# Side-chain changes in a minibinder against an SH2 domain-containing protein

The starting design was a 91-residue minibinder that laid its first two helices against an SH2 domain-containing protein from Osteoglossocephalai. All structures and outcomes here were predicted by computation and have not been verified by measurement.

Target sequence, possibly a single domain of the protein: MAQQEEPLYDFPEPTQPPGQRFQGHHRGRGSLKSISILDRLLLTGPVWFQLSINPATALHILQREPPGTFLVRKSRTSQRNVLCVRLADDSVPSFVQQFGIREEQSTLSLETSTISFPDLPRLVSFYCISRDVLPFPLELPEAIAKATSHKELESISHMGIGG

Starting binder sequence: SYEAMADSVLAWAEEIETAEDQIPVVRLFMRLVRHLIKKGPKKYRKDYKRILKNAEIILGMLEKGEGKTYPELKKDFLNLIREAKRVIRAQ

A model of the two together, with the target as the first chain:
Amino acid sequence: MAQQEEPLYDFPEPTQPPGQRFQGHHRGRGSLKSISILDRLLLTGPVWFQLSINPATALHILQREPPGTFLVRKSRTSQRNVLCVRLADDSVPSFVQQFGIREEQSTLSLETSTISFPDLPRLVSFYCISRDVLPFPLELPEAIAKATSHKELESISHMGIGG
Amino acid sequence: SYEAMADSVLAWAEEIETAEDQIPVVRLFMRLVRHLIKKGPKKYRKDYKRILKNAEIILGMLEKGEGKTYPELKKDFLNLIREAKRVIRAQ
């Protein structure tokens, strides 16, 4: 077992999770509420939103991760956010593709997509369940996907910053 | 698409300043080129053109990089680009 302190980027506050259905091994009523993908992202921004990461480091990290692993960083040359995604090995081994993020009129979209979002966590959350212009959905890091509480997610977020 | 992948490699290369840090980017580009050579030229003429254009830019960055020089990598890169050119011409 069925969310920053010094943010480099201001995220909207996480919404209160809806009642989650949860699985137990003992008597009790049904399931506990599941933490939504959006709330997981809002609470763990420092893990996946890496404003100041050295681009060579970002590439190195993602080349070593499973397909679907991602991060968002700021491009030094364009000053825009870019979504960096580790692709499947069946095309080009260890390939990490960048998808530019266009910001217009207070909305965000991937540069090759017609779908717009009000903020980065919602954009990323959508692509965790949909492909659109991606070859497959983004994968949350296992620790983030498996966390069962806001406190656990906050702990993961501090580890991401402190390393 | 392979054009988008080629552009992604160039984007990585343009932000990385030292020659040592560019080695993984150059190797990634070379893997993409080898993949296209294996596929052959027939369906991928546009991809080949984009990759050959990007190759000139990457070569320029290798020649201007700070720190250590990497003559064996440069030689391998140039040989691979020549092979890609031969493949596209063989049509």

On binder helix 1, M5 and V9 rested on target F95, S8 and W12 hydrogen-bonded to the backbone of the target's V96–Q98 strand, and E15 paired with target R73. On helix 2, D21 met target A56, while R31 and H35 held the target's S91–P93 loop. Each trial altered the template, meaning the best design up to that point.

## Trial 1: A11T/L32I

Binder A11, on helix 1, grazed target Q98, and L32, on helix 2, only just reached target V92 and F95. Predicted affinity following A11T/L32I turned out lower, so the starting design remained the template.

T11 hydrogen-bonded to target Q98 and I32 sat more fully against V92 and F95, but binder S8 lost its hold on the target strand and V9 left F95. The β-branched replacements may have made their contacts at their neighbours' expense.

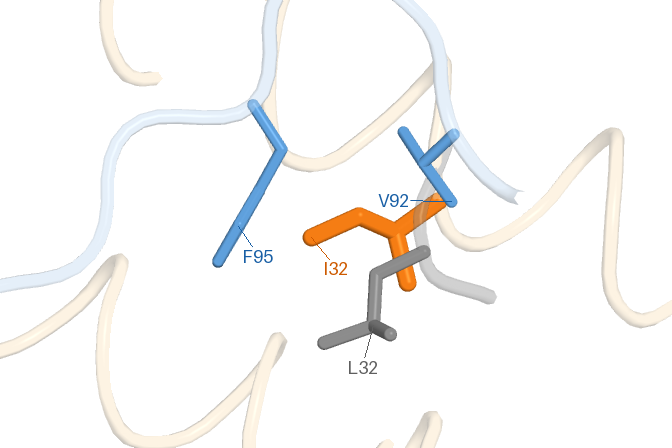
L32I beside target V92 and F95, with the old side chain in gray, the new one in orange and target residues in blue. Only one of the repeated predictions is pictured each time, with dashes for its possible hydrogen bonds; the text goes by what most predictions agree on, which may be fewer bonds.

## Trial 2: M5D/D21V

Binder M5 lay against target V92 and F95, and D21 against target A56. When M5D/D21V was assessed, the binder was predicted to underperform the template by a wide margin.

The variant could not be placed reliably on the target. A carboxylate facing a hydrophobic patch is a plausible cause, although a cost from D21V could not be excluded.

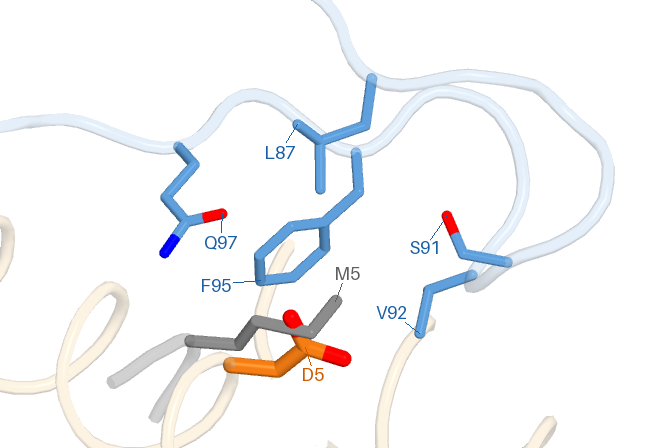
M5D with target L87, V92, F95 and Q97.

## Trial 3: E15G/D21K

These changes replaced binder E15, which formed a salt bridge with target R73 and hydrogen bonds with S75 and the R76 backbone, and D21, beside target A56. The E15G/D21K variant was modelled as about as good a binder as the template, which was kept.

G15 hardly reached the target, while K21 lay against target N54 and A56. Either the glutamate's network contributed less than its appearance suggested, or the lysine made up for its loss.

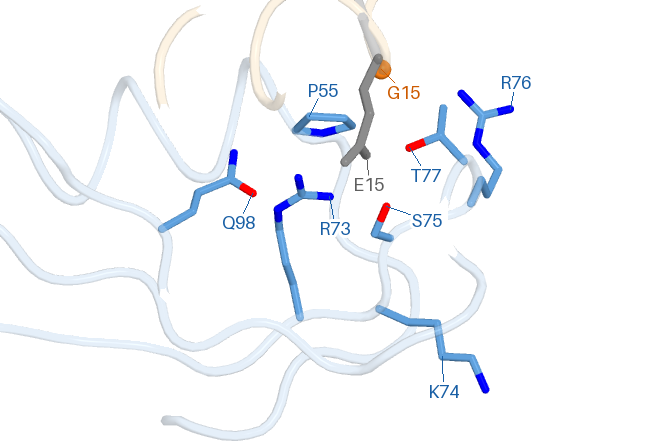
E15G with target P55, R73, S75, R76 and T77.

## Trial 4: V9Y/D21Y

Tyrosines replaced binder V9, which touched target F95, and D21, which touched target A56. Computed affinity following V9Y/D21Y came out far lower.

No dependable binding arrangement emerged, so there were no contacts to explain the loss. A large ring may have been too bulky at either site.

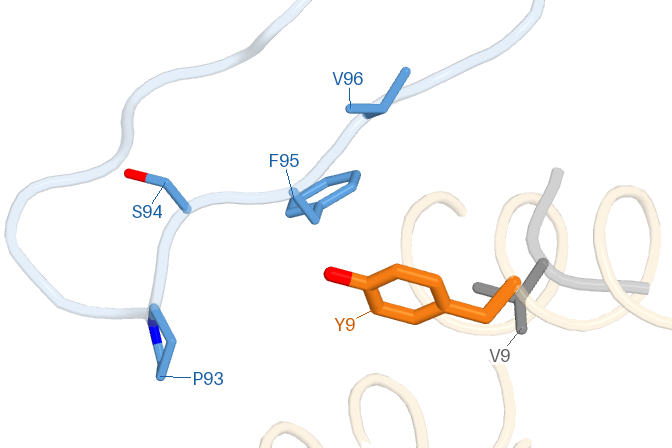
V9Y with target P93, S94, F95 and V96.

## Trial 5: M5L/A11S

Both changes fell on helix 1, where M5 covered target V92 and F95 and A11 brushed target Q98. With M5L/A11S, the binder was predicted to perform like the template, and the pair was not carried forward.

L5 contacted target L87, F95 and Q97, and S11 stayed at the margin. Leucine probably stood in for methionine because it kept the patch under a nonpolar side chain, which aspartate could not do.

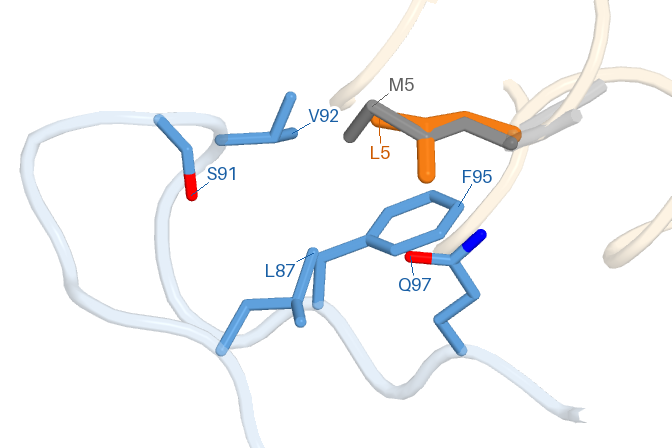
M5L with target L87, V92, F95 and Q97.

## Trial 6: E14Q/R31Y

Binder E14, on helix 1, made only glancing contact with target T77, whereas R31 leaned on target P93 and hydrogen-bonded to its backbone. The E14Q/R31Y variant was a much worse predicted binder than the template.

Q14 remained peripheral. Y31 lay on target V92 and P93 without the hydrogen bond, making it the likelier cause. Arginine's flexible reach and multiple donors suit a loop's exposed carbonyls.

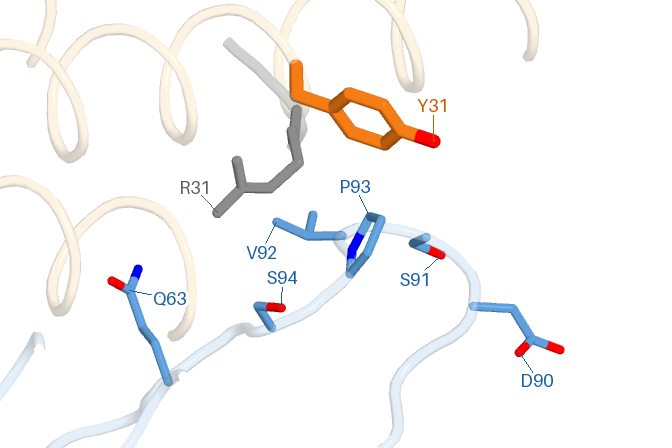
R31Y with target S91, V92, P93 and S94.

## Trial 7: E15D/L28G

This pair shortened binder E15, the partner of target R73, S75 and R76, and removed the helix 2 side chain L28 from against target F95. Predicted affinity following E15D/L28G turned out higher, and the variant became the template.

D15 kept the salt bridge and added hydrogen bonds to the side chain and backbone of target T77. G28 had no persistent contact, but binder D21 gained a hydrogen bond to target N54, and R31 one to the backbone of target S94. Removing the leucine may have let helix 2 settle better, though neither change was tested alone.

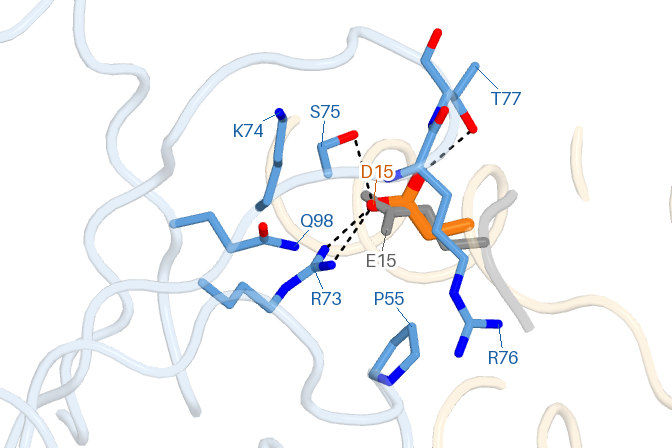
E15D with target R73, S75, R76 and T77.

## Trial 8: E17N/H35F

Binder E17, in the loop after helix 1, skimmed target R76, while H35 touched target S91 and V92 and hydrogen-bonded to the S91 backbone. On assessment, E17N/H35F was expected to perform like the template, which stayed in place.

N17 was equally marginal, and F35 retained the packing without the hydrogen bond. A ring covering this part of the target loop may therefore matter more than the bond.

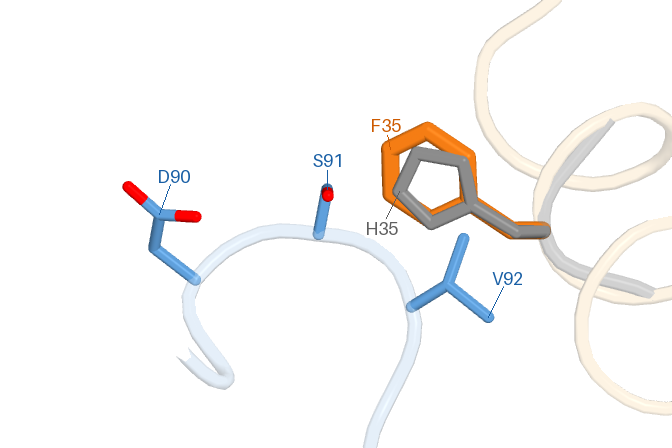
H35F with target D90, S91 and V92.

## Trial 9: S8Q/H35S

Binder S8 sat against target F95 and Q97 and hydrogen-bonded to the Q98 backbone, and H35 covered target S91 and V92. The S8Q/H35S variant was computed to be a far worse binder than the template.

Q8 preserved the serine's contacts, but S35 scarcely reached the target loop, and binder R31 lost its backbone bonds there. Alongside the tolerated phenylalanine, this suggested a need for bulk at position 35, although Q8 may also have contributed.

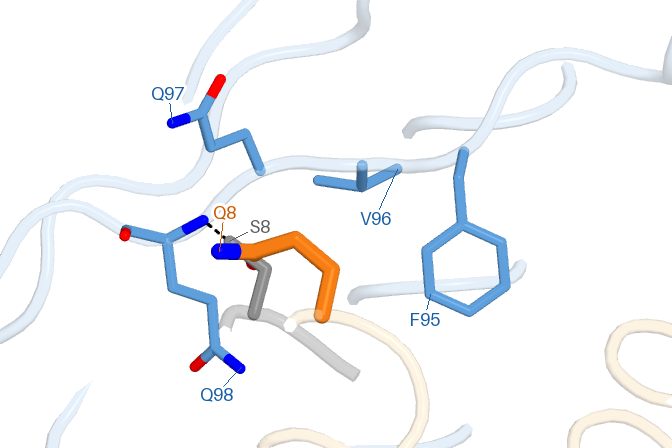
S8Q with target F95, V96, Q97 and Q98.

## Trial 10: A11V/D15E

Binder A11 lay at the fringe of target R73 and Q98, and D15 bonded to R73 and the target's S75–T77 stretch. Modelled affinity following A11V/D15E was much lower.

V11 pressed against target Q98, while E15 kept the salt bridge but lost the bonds to the R76 and T77 backbone. That loss, valine's poor suitability for a helix, or both could have been responsible.

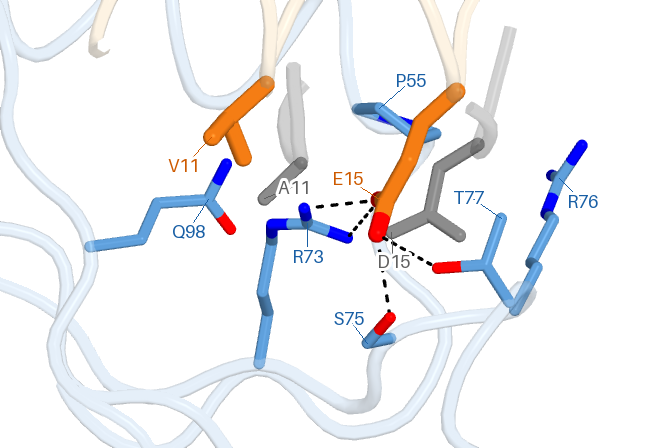
A11V and D15E with target R73, S75, R76, T77 and Q98.

## Trial 11: D15E/R31I

Binder D15, with its network around target R73 and S75–T77, was changed together with R31, which hydrogen-bonded to the backbone of target P93 and S94. The D15E/R31I binder was predicted to underperform the template.

I31 offered only nonpolar contact with target V92 and P93, and E15 made no hydrogen bond to T77. As with tyrosine, packing at position 31 seemed a poor substitute for arginine's bonds, though the two changes could not be separated.

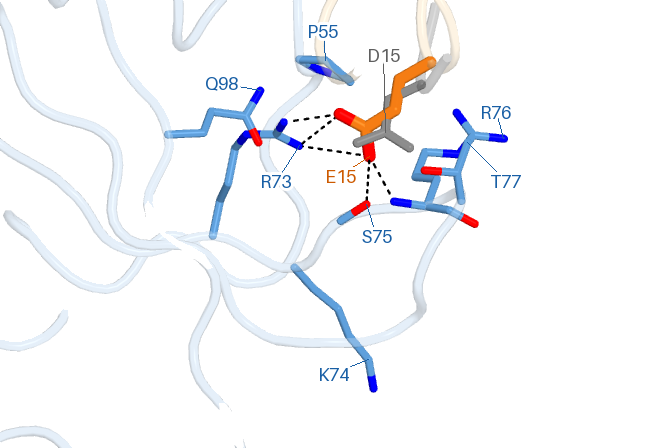
D15E with target P55, R73, S75, R76 and T77.

## Trial 12: W12M/D15E

Binder W12 spanned target P55, A58, L59, R73, C84, V96 and Q98 and hydrogen-bonded to the V96 backbone. One turn along, D15 engaged target R73 and S75–T77. The W12M/D15E variant was a better predicted binder than the template and replaced it.

M12 touched just P55, L59 and Q98 of the target, and E15 maintained the salt bridge. Elsewhere, binder M5 reached target L87, and binder P24 reached target A56. Since D15E had accompanied losses in other pairings, methionine was the likelier source of the gain, perhaps because its flexibility let both helices seat more comfortably.

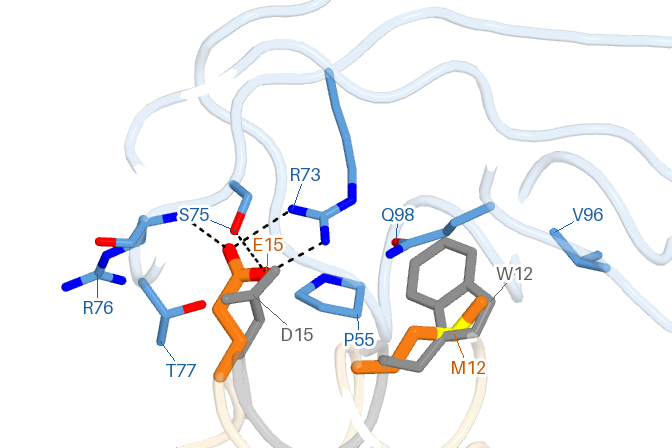
W12M and D15E with target P55, R73, S75, T77, V96 and Q98.

## Trial 13: M12L/L32V

Binder M12 lay among target P55, L59 and Q98, and L32 rested on target V92. Expected affinity following M12L/L32V turned out far lower.

L12 kept only Q98, losing the target helix, while V32 shifted to target P93 and F95. The shorter, branched leucine probably lacked methionine's reach. Position 32 might have shared the blame, since its other β-branched replacement had also appeared in a poorer variant.

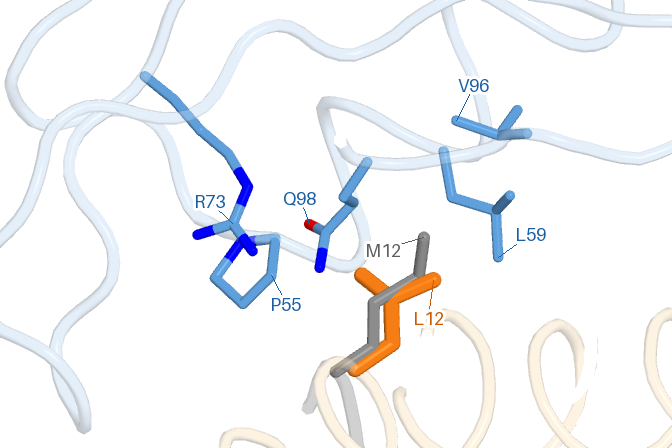
M12L with target P55, L59, R73, V96 and Q98.

## Trial 14: E15I/I16L

Binder E15 bonded to target R73, S75 and R76, and the adjacent loop residue I16 touched target P55. Once assessed, the E15I/I16L binder fell far short of the template in predicted binding.

The computation gave no trustworthy complex. Glycine had been tolerated at position 15 in an earlier pairing, so the trouble may have been a bulky nonpolar group in a polar site, more than the missing charge. The role of I16L was unresolved.

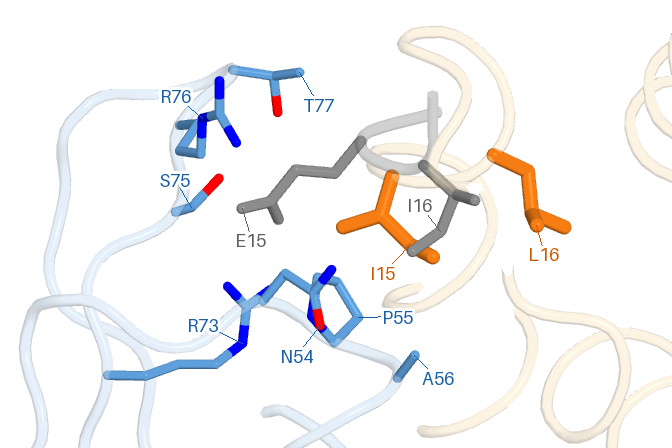
E15I and I16L, overlaid on the template's pose, with target P55, A56, R73, S75 and T77.

## Trial 15: A4S/I16E

Binder A4, early in helix 1, lightly touched target Q97, and I16 sat on target P55. The A4S/I16E variant was predicted to be about as good a binder as the template and was not adopted.

S4 hydrogen-bonded to target Q97, and E16 to target N54 and the A56 backbone. However, binder R31 lost its backbone bonds and L32 left target V92, so gains and losses may have cancelled.

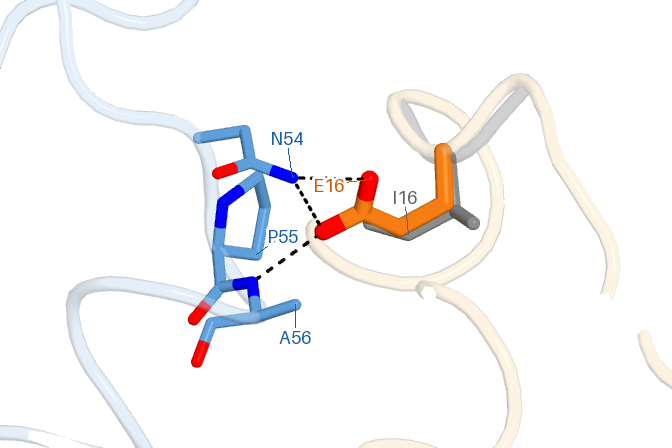
I16E with target N54, P55 and A56.

## Trial 16: E15K/V25L

Binder E15 was paired with target R73, while V25, on helix 2, only grazed target L59. Predicted affinity following E15K/V25L was far lower, leaving the template unchanged.

The variant had no reliable placement. Repulsion between the lysine and target R73 is a reasonable explanation, with crowding by L25 also possible.

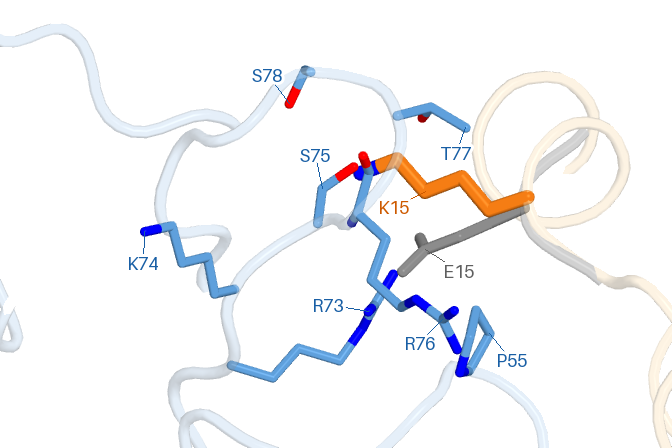
E15K, overlaid on the template's pose, with target R73, K74, S75, R76 and T77.

## The best design

The best design came from trial 12 and was predicted to bind far better than the start, with a confidently modelled interface. It differed from the start only by W12M/L28G, since position 15 had returned to glutamate.

Final binder sequence: SYEAMADSVLAMAEEIETAEDQIPVVRGFMRLVRHLIKKGPKKYRKDYKRILKNAEIILGMLEKGEGKTYPELKKDFLNLIREAKRVIRAQ

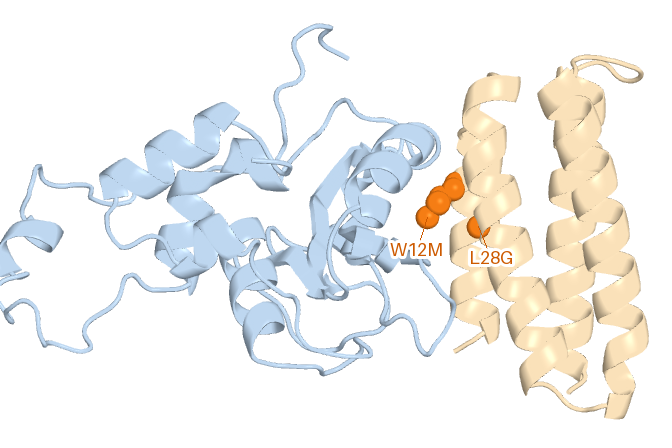
The whole final complex, with the target in pale blue, the binder in pale orange and the side chains that differ from the start as orange spheres.

## What this target wants from a binder

On binder helix 1, the predictions favored methionine or leucine at position 5 and a compact valine at 9 against target F95, with S8 bonding to the target's Q98 backbone. They favored flexible methionine at 12, reaching target P55 and L59, and either acid at 15, facing target R73 and S75, although glycine there was tolerated once.

On helix 2, they favored arginine at 31 for the backbone of target P93 and S94, leucine at 32, and a ring at 35 over target S91 and V92. Position 28 needed no side chain.

Because changes came in pairs, what to avoid is an inference: charge at binder position 5, tyrosines at 9 and 21 together, β-branching at 11 or 32, leucine at 12, isoleucine or lysine at 15, hydrophobic replacements at 31, and a small residue at 35. Added contacts alone did not ensure better predicted binding, and both gains came with a large side chain made smaller.